# Side-chain swaps in a minibinder for DnrO

The target is the DnrO protein from Betaproteobacteria: MKSKYLGVLVSVAFLMSGVTQAAGSASEHQHHSHASSAPQTLQLNAGSKWKTDATLRQVMNDINQAMTKALPRIHRNEFSNEGYQALARTIGQEVAHAVEHCKLEPKADGMLHLLIAELMGGAEAMEGKTTASRKAGAVRVREALKAYGKYFQHPGWTVPRG

The starting minibinder is: DDENRVYSAAEIEAQMREIEERFDELEARGLGDDPEVQYLAMFYEHFAARFDPDASPRELGARGRLFARKLERMDAVLDAQ

This is the structural model for those sequences.
């Protein structure tokens, strides 16, 4: 129950960002088990996007809408700490709703967990709870919204411009 | 219907202790690096740190259902061993 699980959260984010690809010291051999041998990064479903349900699409729409409202002031460095905390709380509440109600096929659910890790990691940073800046947290959330559109079926999905 | 279940703050605190015991058991079985266990840990720590025992009954209900679902998932991982 200790901080070791907080370290796990950081480690998972590191792996998903591809740090192991960059570090590869003695594992520069062709034998390093590419992250591709175990699905630790987002993948398509045999070349196609993963199916979603209405709950997930509504959750992602709500997060996207909240980010669309906030990003202009964030980019101008005019967004308050209170604003970041409220935005992070919205993201956490939406993620909790998806987890409680969303019904995806097992493989799609596994891919969704990778996306959720990025959303929550960004929300943690936006609350000032990591070493990353709050703005970097918002960028991480925006990148997760971009990744969502690349890998999941969501008609009409667009990501707010920077 | 689970959406109508009332959870007290004390019940949610008991759930949190049960979840922490499950993580100790998962760690003891060498599953601390399993990707699903890592996801569950990240999820739990986020919401546990933000638990408000004085939250509204609706918010407490939602938190109780959320943690109940996490306990079910953890038990499924343990049972698969």
């Amino acid at each position: 129950m200790k901080s070791k699980y907080l370290g796990v959260l950081v480690s998972v984010a590191f792996l998903m960002s591809g740090v192991t690809q960059a570090a590869g010291s003695a594992s520069e051999h062709q034998h390093h088990s590419h992250a591709s041998s175990a699905p630790q990064t987002l993948q398509l479903n045999a070349g196609s996007k993963w199916k979603t349900d209405a709950t997930l699409r509504q959750v992602m729409n709500d997060i996207n809408q909240a980010m669309t409202k906030a990003l202009p002031r964030i980019h101008r460095n005019e967004f308050s700490n209170e604003g970041y905390q409220a935005l992070a709380r919205t993201i956490g509440q939406e993620v909790a709703h998806a987890v409680e109600h969303c019904k995806l096929e097992p493989k799609a659910d596994g891919m969704l967990h990778l996306l959720i890790a990025e959303l929550m990691g960004g929300a943690e940073a936006m609350e000032g709870k990591t070493t990353a800046s709050r703005k970097a947290g918002a960028v991480r959330v925006r990148e997760a919204l971009k990744a969502y559109g690349k890998y999941f079926q969501h008609p009409g999905w667009t990501v707010p411009r920077g | 219907d689970d959406e109508n279940r009332v959870y007290s703050a004390a019940e949610i605190e008991a759930q949190m202790r049960e979840i922490e015991e499950r993580f100790d058991e998962l760690e003891a079985r060498g599953l601390g690096d399993d990707p699903e266990v890592q996801y569950l840990a990240m999820f739990y720590e986020h919401f546990a740190a933000r638990f408000d025992p004085d939250a509204s009954p609706r918010e407490l209900g939602a938190r109780g259902r959320l943690f109940a679902r996490k306990l079910e998932r953890m038990d499924a991982v343990l049972d698969a061993q």

None of these binders has been made or tested, so every structure and outcome is a prediction.

## 1. E36Y/Q38M/L66R

We begin with E36Y/Q38M/L66R, which is expected to hurt. In the starting binder, E36 and Q38 on helix 2 meet target H113 and V8, while L66 on helix 3 rests against target A96. The variant has no reliable placement, so we cannot single out a swap. The start remains the running best.

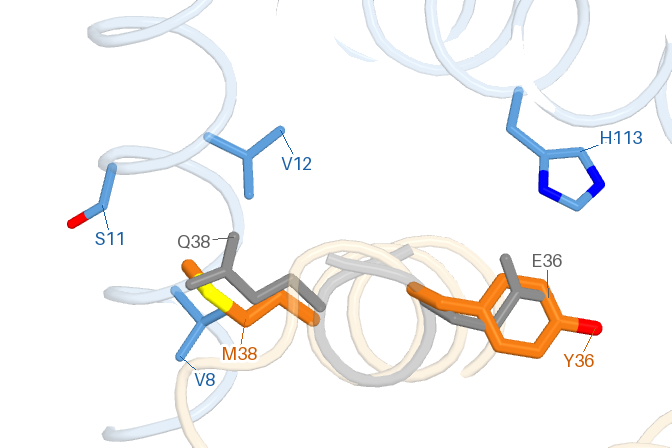
E36Y/Q38M overlaid on the earlier pose near target V8 and H113, with old side chains gray, new ones orange and target residues blue. The close-ups each come from a single predicted structure, whose polar contacts are dashed; the text goes by what most predictions agree on, which may be fewer bonds.

## 2. Y39F/F43I/H46Y

Next comes Y39F/F43I/H46Y, all on helix 2, and it is expected to help greatly. Without its hydroxyl, binder residue 39 keeps target H113 and I116 and adds V99. Residue 43 moves from target V99 to M120, and residue 46 keeps M120 but gives up a hydrogen bond to target E124. A better fit to this largely nonpolar patch may explain the gain. We carry all three forward.

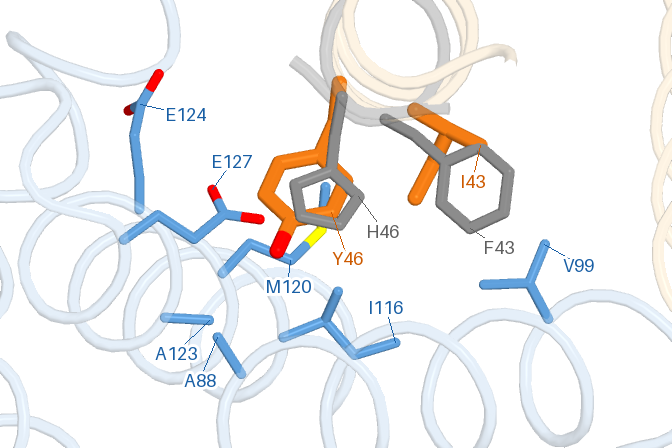
H46Y/F43I with target V99, M120 and E124.

## 3. E27R/M42R/R50Q

E27R/M42R/R50Q is expected to hurt badly. The binder shifts, and R42 finds a salt bridge to target E124. But residue 27 loses its bridge to target K4, and neutral Q50 offers only a hydrogen bond to target E127, where arginine pairs with both E124 and E127. The lost charge pairs may outweigh the new one.

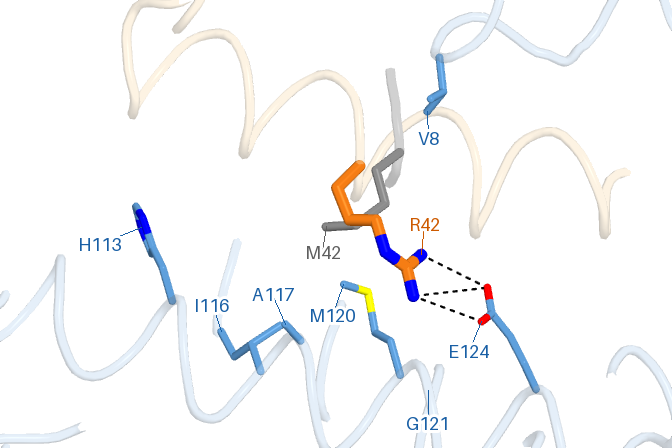
M42R beside target A117, M120 and E124.

## 4. D24T/F47I

D24T/F47I is also expected to hurt a great deal. Binder D24 only grazes target K2, whereas F47 lies over target G92 and A96. Such small residues leave room for a flat ring, which branched isoleucine may fill poorly, though we have no dependable pose to check.

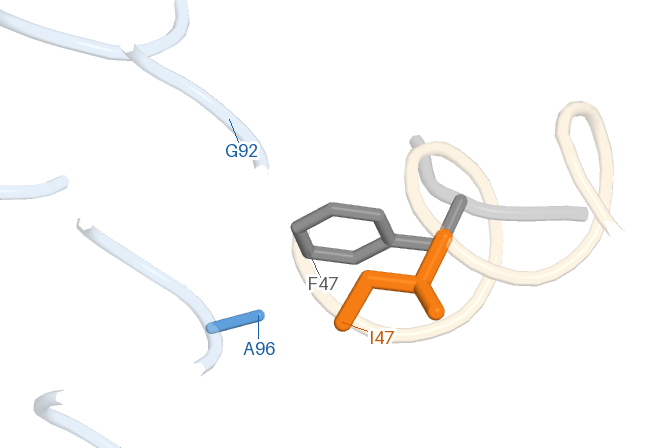
F47I with target G92 and A96.

## 5. F47Y/L66F

With F47Y/L66F, little change is expected. Binder Y47 keeps a ring on target G92 and A96 and hydrogen-bonds to their backbone, while F66 sits more fully against target A96 and V99. Binder F39 loses target V99, however, perhaps cancelling the gains. We keep neither swap.

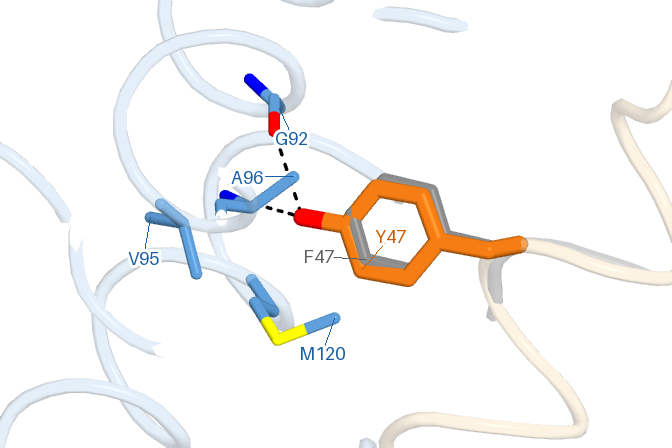
F47Y near target G92, A96 and M120.

## 6. F23M/A48M/L66Y

Now take F23M/A48M/L66Y, which is expected to hurt severely. In the running best, F23 and A48 have no consistent target partner, and L66 just brushes target A96 and V99. Tyrosine's hydroxyl may suit that nonpolar spot poorly, but the variant cannot be placed reliably and the cause stays open.

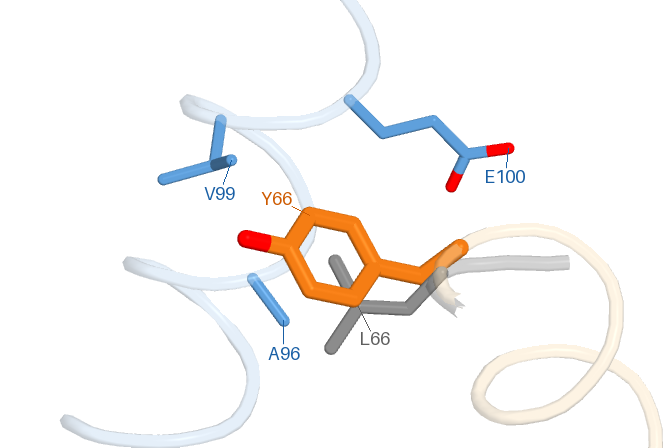
L66Y overlaid on the earlier pose, with target A96, V99 and E100.

## 7. E11D/F39Y/R50N

E11D/F39Y/R50N is expected to hurt substantially. Binder residue 11 has no lasting contact either way. Y39 loses target V99, and short, uncharged N50 loses the salt bridges to target E124 and E127. A new bridge from binder R73 to target D109 apparently cannot compensate.

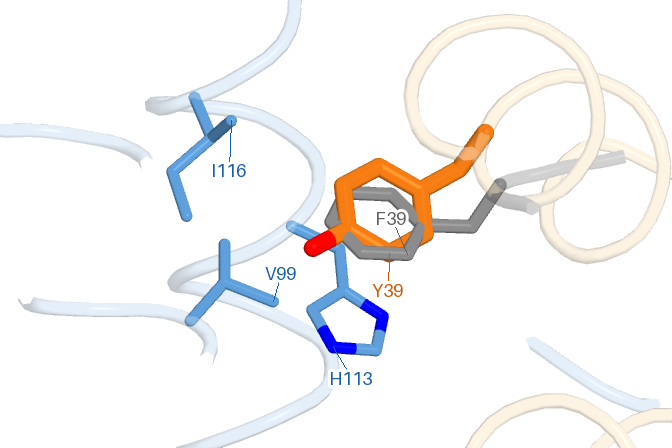
F39Y with target V99, H113 and I116.

## 8. E20N/F23L/Y44F

E20N/F23L/Y44F is expected to help. On helix 1, N20 only skims target M1 and K2, but L23 settles against target Y5, where phenylalanine has no stable contact. Binder E45 also gains a hydrogen bond to that tyrosine's backbone, while residue 44 stays unengaged. A closer fit around target Y5 may be the reason, and all three swaps enter the running best.

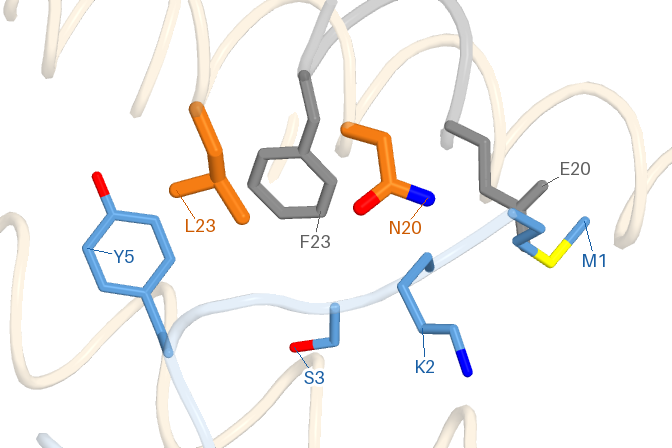
E20N/F23L near target M1, K2 and Y5.

## 9. N20E/M42V/R50K

Against this new running best, N20E/M42V/R50K is expected to hurt sharply, and no trustworthy pose emerges. Binder N20 has little contact to lose. Valine may fall short of target L9 and A117, which M42 reaches. K50 keeps its charge but lacks arginine's broad, forked tip, which may matter for spanning target E124 and E127.

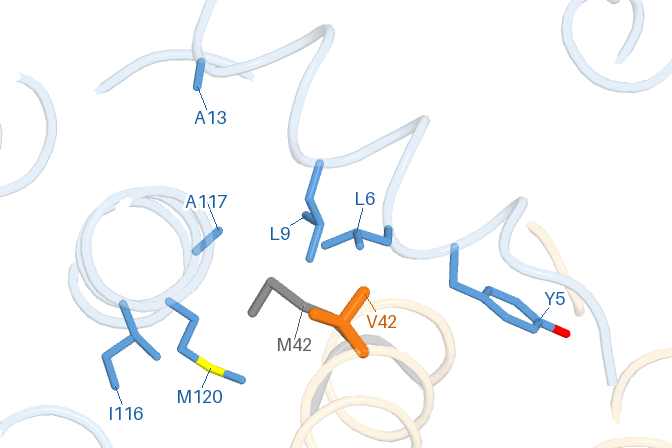
M42V with target L9, A117 and M120.

## 10. D24E/E45R/R50N

D24E/E45R/R50N is likewise expected to hurt greatly. As the binder shifts, residue 24 trades a salt bridge with target K4 for a hydrogen bond to target S3. R45 leaves target Y5 and L6 for V10 and E124. N50 hydrogen-bonds to target K129 but holds neither glutamate, so our suspicion again falls on losing R50.

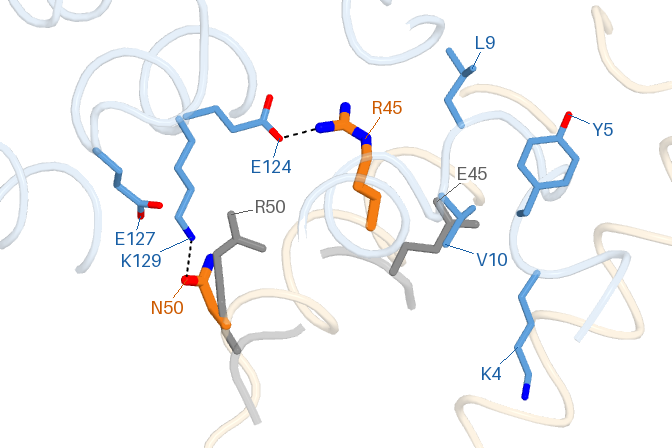
E45R/R50N with target Y5, E124, E127 and K129.

## 11. N20S/Y46L

What about N20S/Y46L? It is expected to hurt a lot. The binder adopts a different pose, with S20 against target Y5 and residue 46 moving from target M120 to A96. The aromatic ring at 46 may help seat helix 2, although both swaps could contribute.

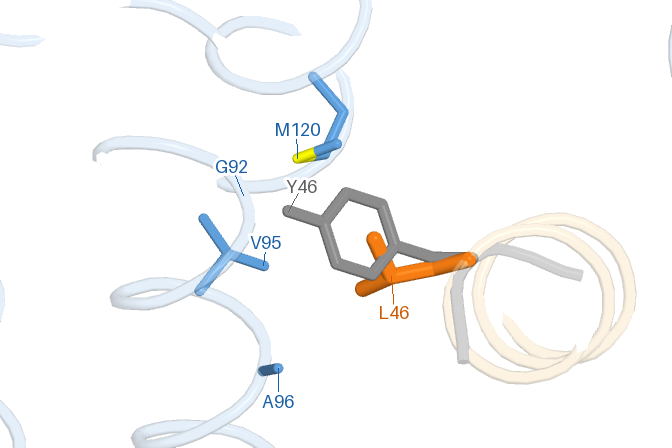
Y46L near target A96 and M120, with the old binder overlaid on the new pose.

## 12. I43M/Y46F/R50N

I43M/Y46F/R50N is expected to hurt heavily. In a shifted pose, residue 43 leaves target M120 for V95 and V99, and F46 spreads onto target G92, which binder F47 loses. N50 holds neither glutamate, and the bridge from binder R65 to target E100 breaks too. Rearranged nonpolar packing seems a poor substitute for those charge pairs.

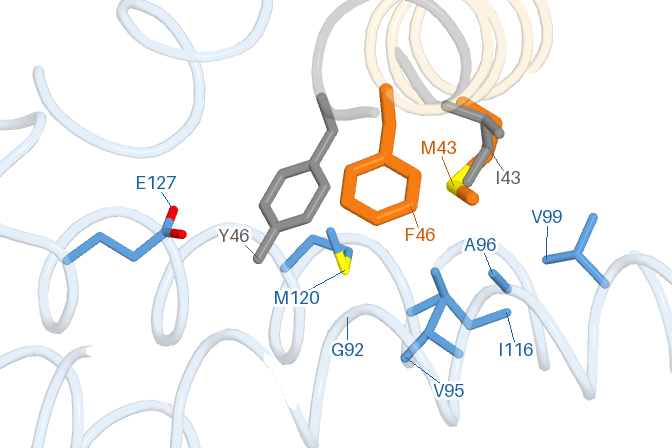
Y46F/I43M with target G92, V95, V99 and M120.

## 13. S8T/N20E/E45R

S8T/N20E/E45R is expected to make little difference. None of the new side chains holds the target. The binder shifts, residue 45 loses its hydrogen bonds to the backbone of target Y5 and L6, and binder L23 releases Y5. Those contacts therefore look dispensable, and E45R seems an unlikely sole cause of the drop in variant 10. The running best stands.

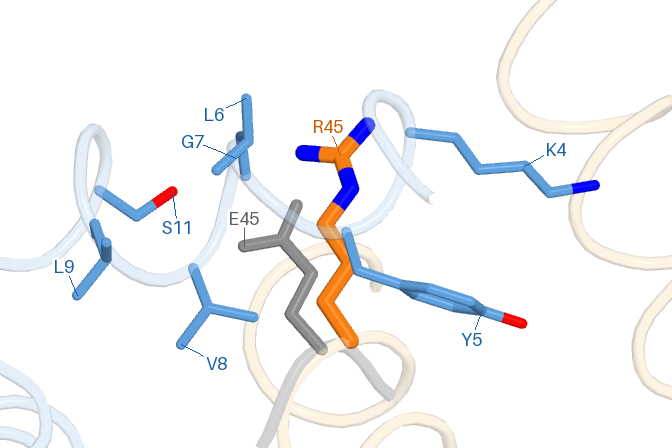
E45R near target Y5 and L6.

## 14. G32E/I43M/F47Y

G32E/I43M/F47Y is expected to hurt badly, leaving no credible pose. In the running best, loop residue G32 grazes target Y5, I43 meets target M120, and F47 covers target G92 and A96. Since variant 5 tolerates Y47, we might suspect the loss of flexible glycine or of branched isoleucine.

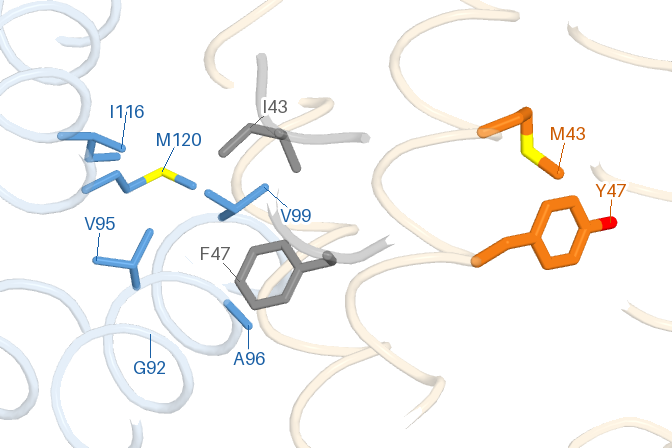
F47Y/I43M overlaid on the earlier pose, with target G92, A96 and M120.

## 15. F44Y/K70L

F44Y/K70L is expected to help. The restored Y44 has no regular partner, and L70 on helix 3 only brushes target V99, as lysine does, so their own contacts don't explain it. The effect may be indirect: binder L66 now rests on target A96, and R73 pairs with target D109, although binder E36 also nears that negative charge. Both swaps join the running best.

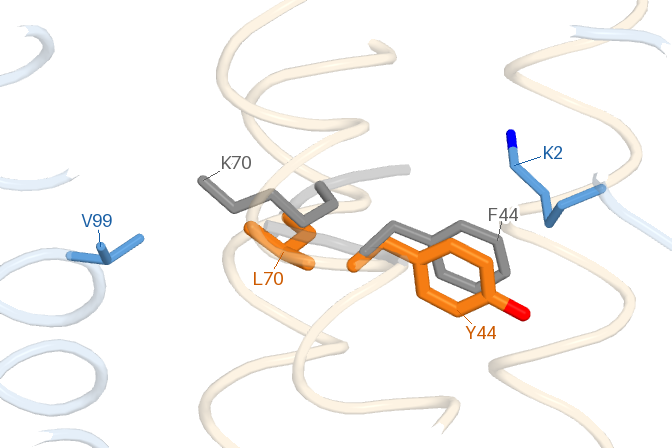
F44Y/K70L with target K2 and V99.

## 16. A41V/E45W

From A41V/E45W, no real change is expected. The binder shifts, previously unengaged residue 41 skims target Y5, and residue 45 exchanges target K2 for Y5, V8 and V12. Even a large ring seems to gain little on this part of the target, so we keep neither swap.

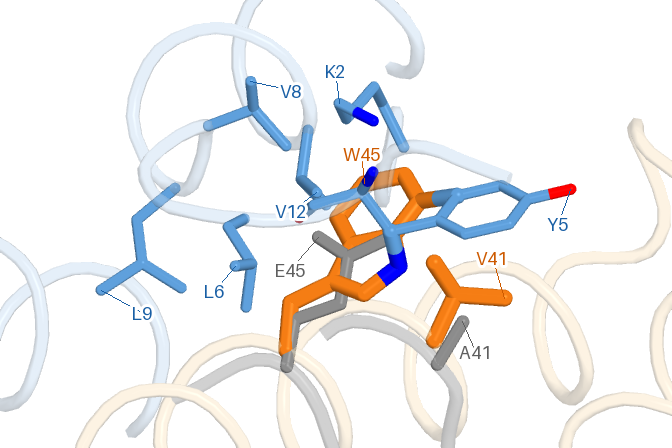
E45W/A41V near target Y5, V8 and V12.

## 17. F39Y/M42R/F47Y

F39Y/M42R/F47Y is expected to leave binding about the same. In a shifted pose, binder Y39 loses target V99, R42 trades target A117 for M120 and a bridge to E124, and Y47 hydrogen-bonds to the target backbone. With R50 present, F39Y and M42R are tolerated, which points toward its loss as the trouble in variants 3 and 7. The running best is unchanged.

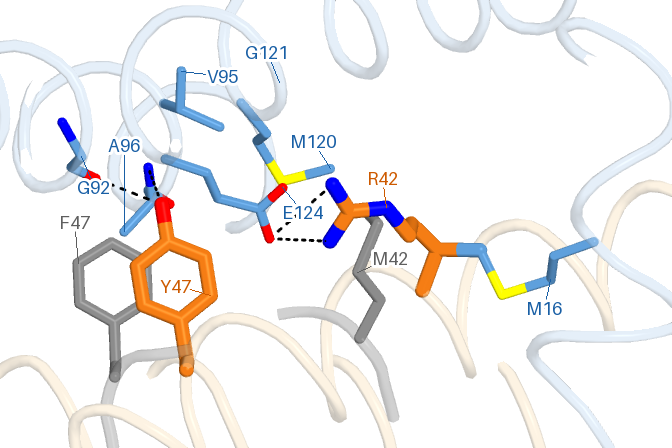
M42R/F47Y with target G92, A96, M120 and E124.

## What DnrO wants from a binder

Our overall best is variant 15, which carries E20N/F23L/Y39F/F43I/H46Y/K70L and is predicted to be far better than the start: DDENRVYSAAEIEAQMREINERLDELEARGLGDDPEVQFLAMIYEYFAARFDPDASPRELGARGRLFARLLERMDAVLDAQ

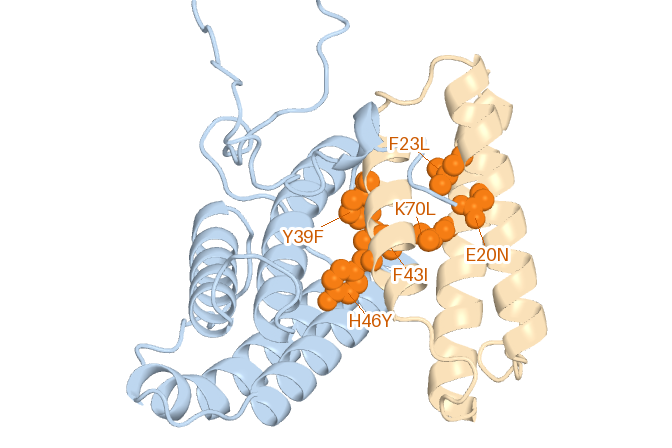
The final complex, with the target pale blue, the binder pale orange and side chains that differ from the start as orange spheres.

The predictions favor a largely nonpolar face on binder helix 2. F39 meets target V99, H113 and I116, M42 meets target A117, and branched I43 and aromatic Y46 share target M120. A flat ring at binder position 47 covers target G92 and A96, with L66 alongside.

Around that face, they favor arginines opposite the target's acids: R65 with E100, R73 with D109 and, above all, R50 with E124 and E127. Every variant that replaces R50 fares far worse, even with lysine, though none changes it alone.

They also argue against leucine at binder position 46, isoleucine at 47, methionine at 43, and arginine or tyrosine at 66, each seen only alongside other swaps. Extra packing from position 45 onto the target's N-terminal stretch brings no expected benefit, so the predictions put the nonpolar face and its flanking salt bridges first.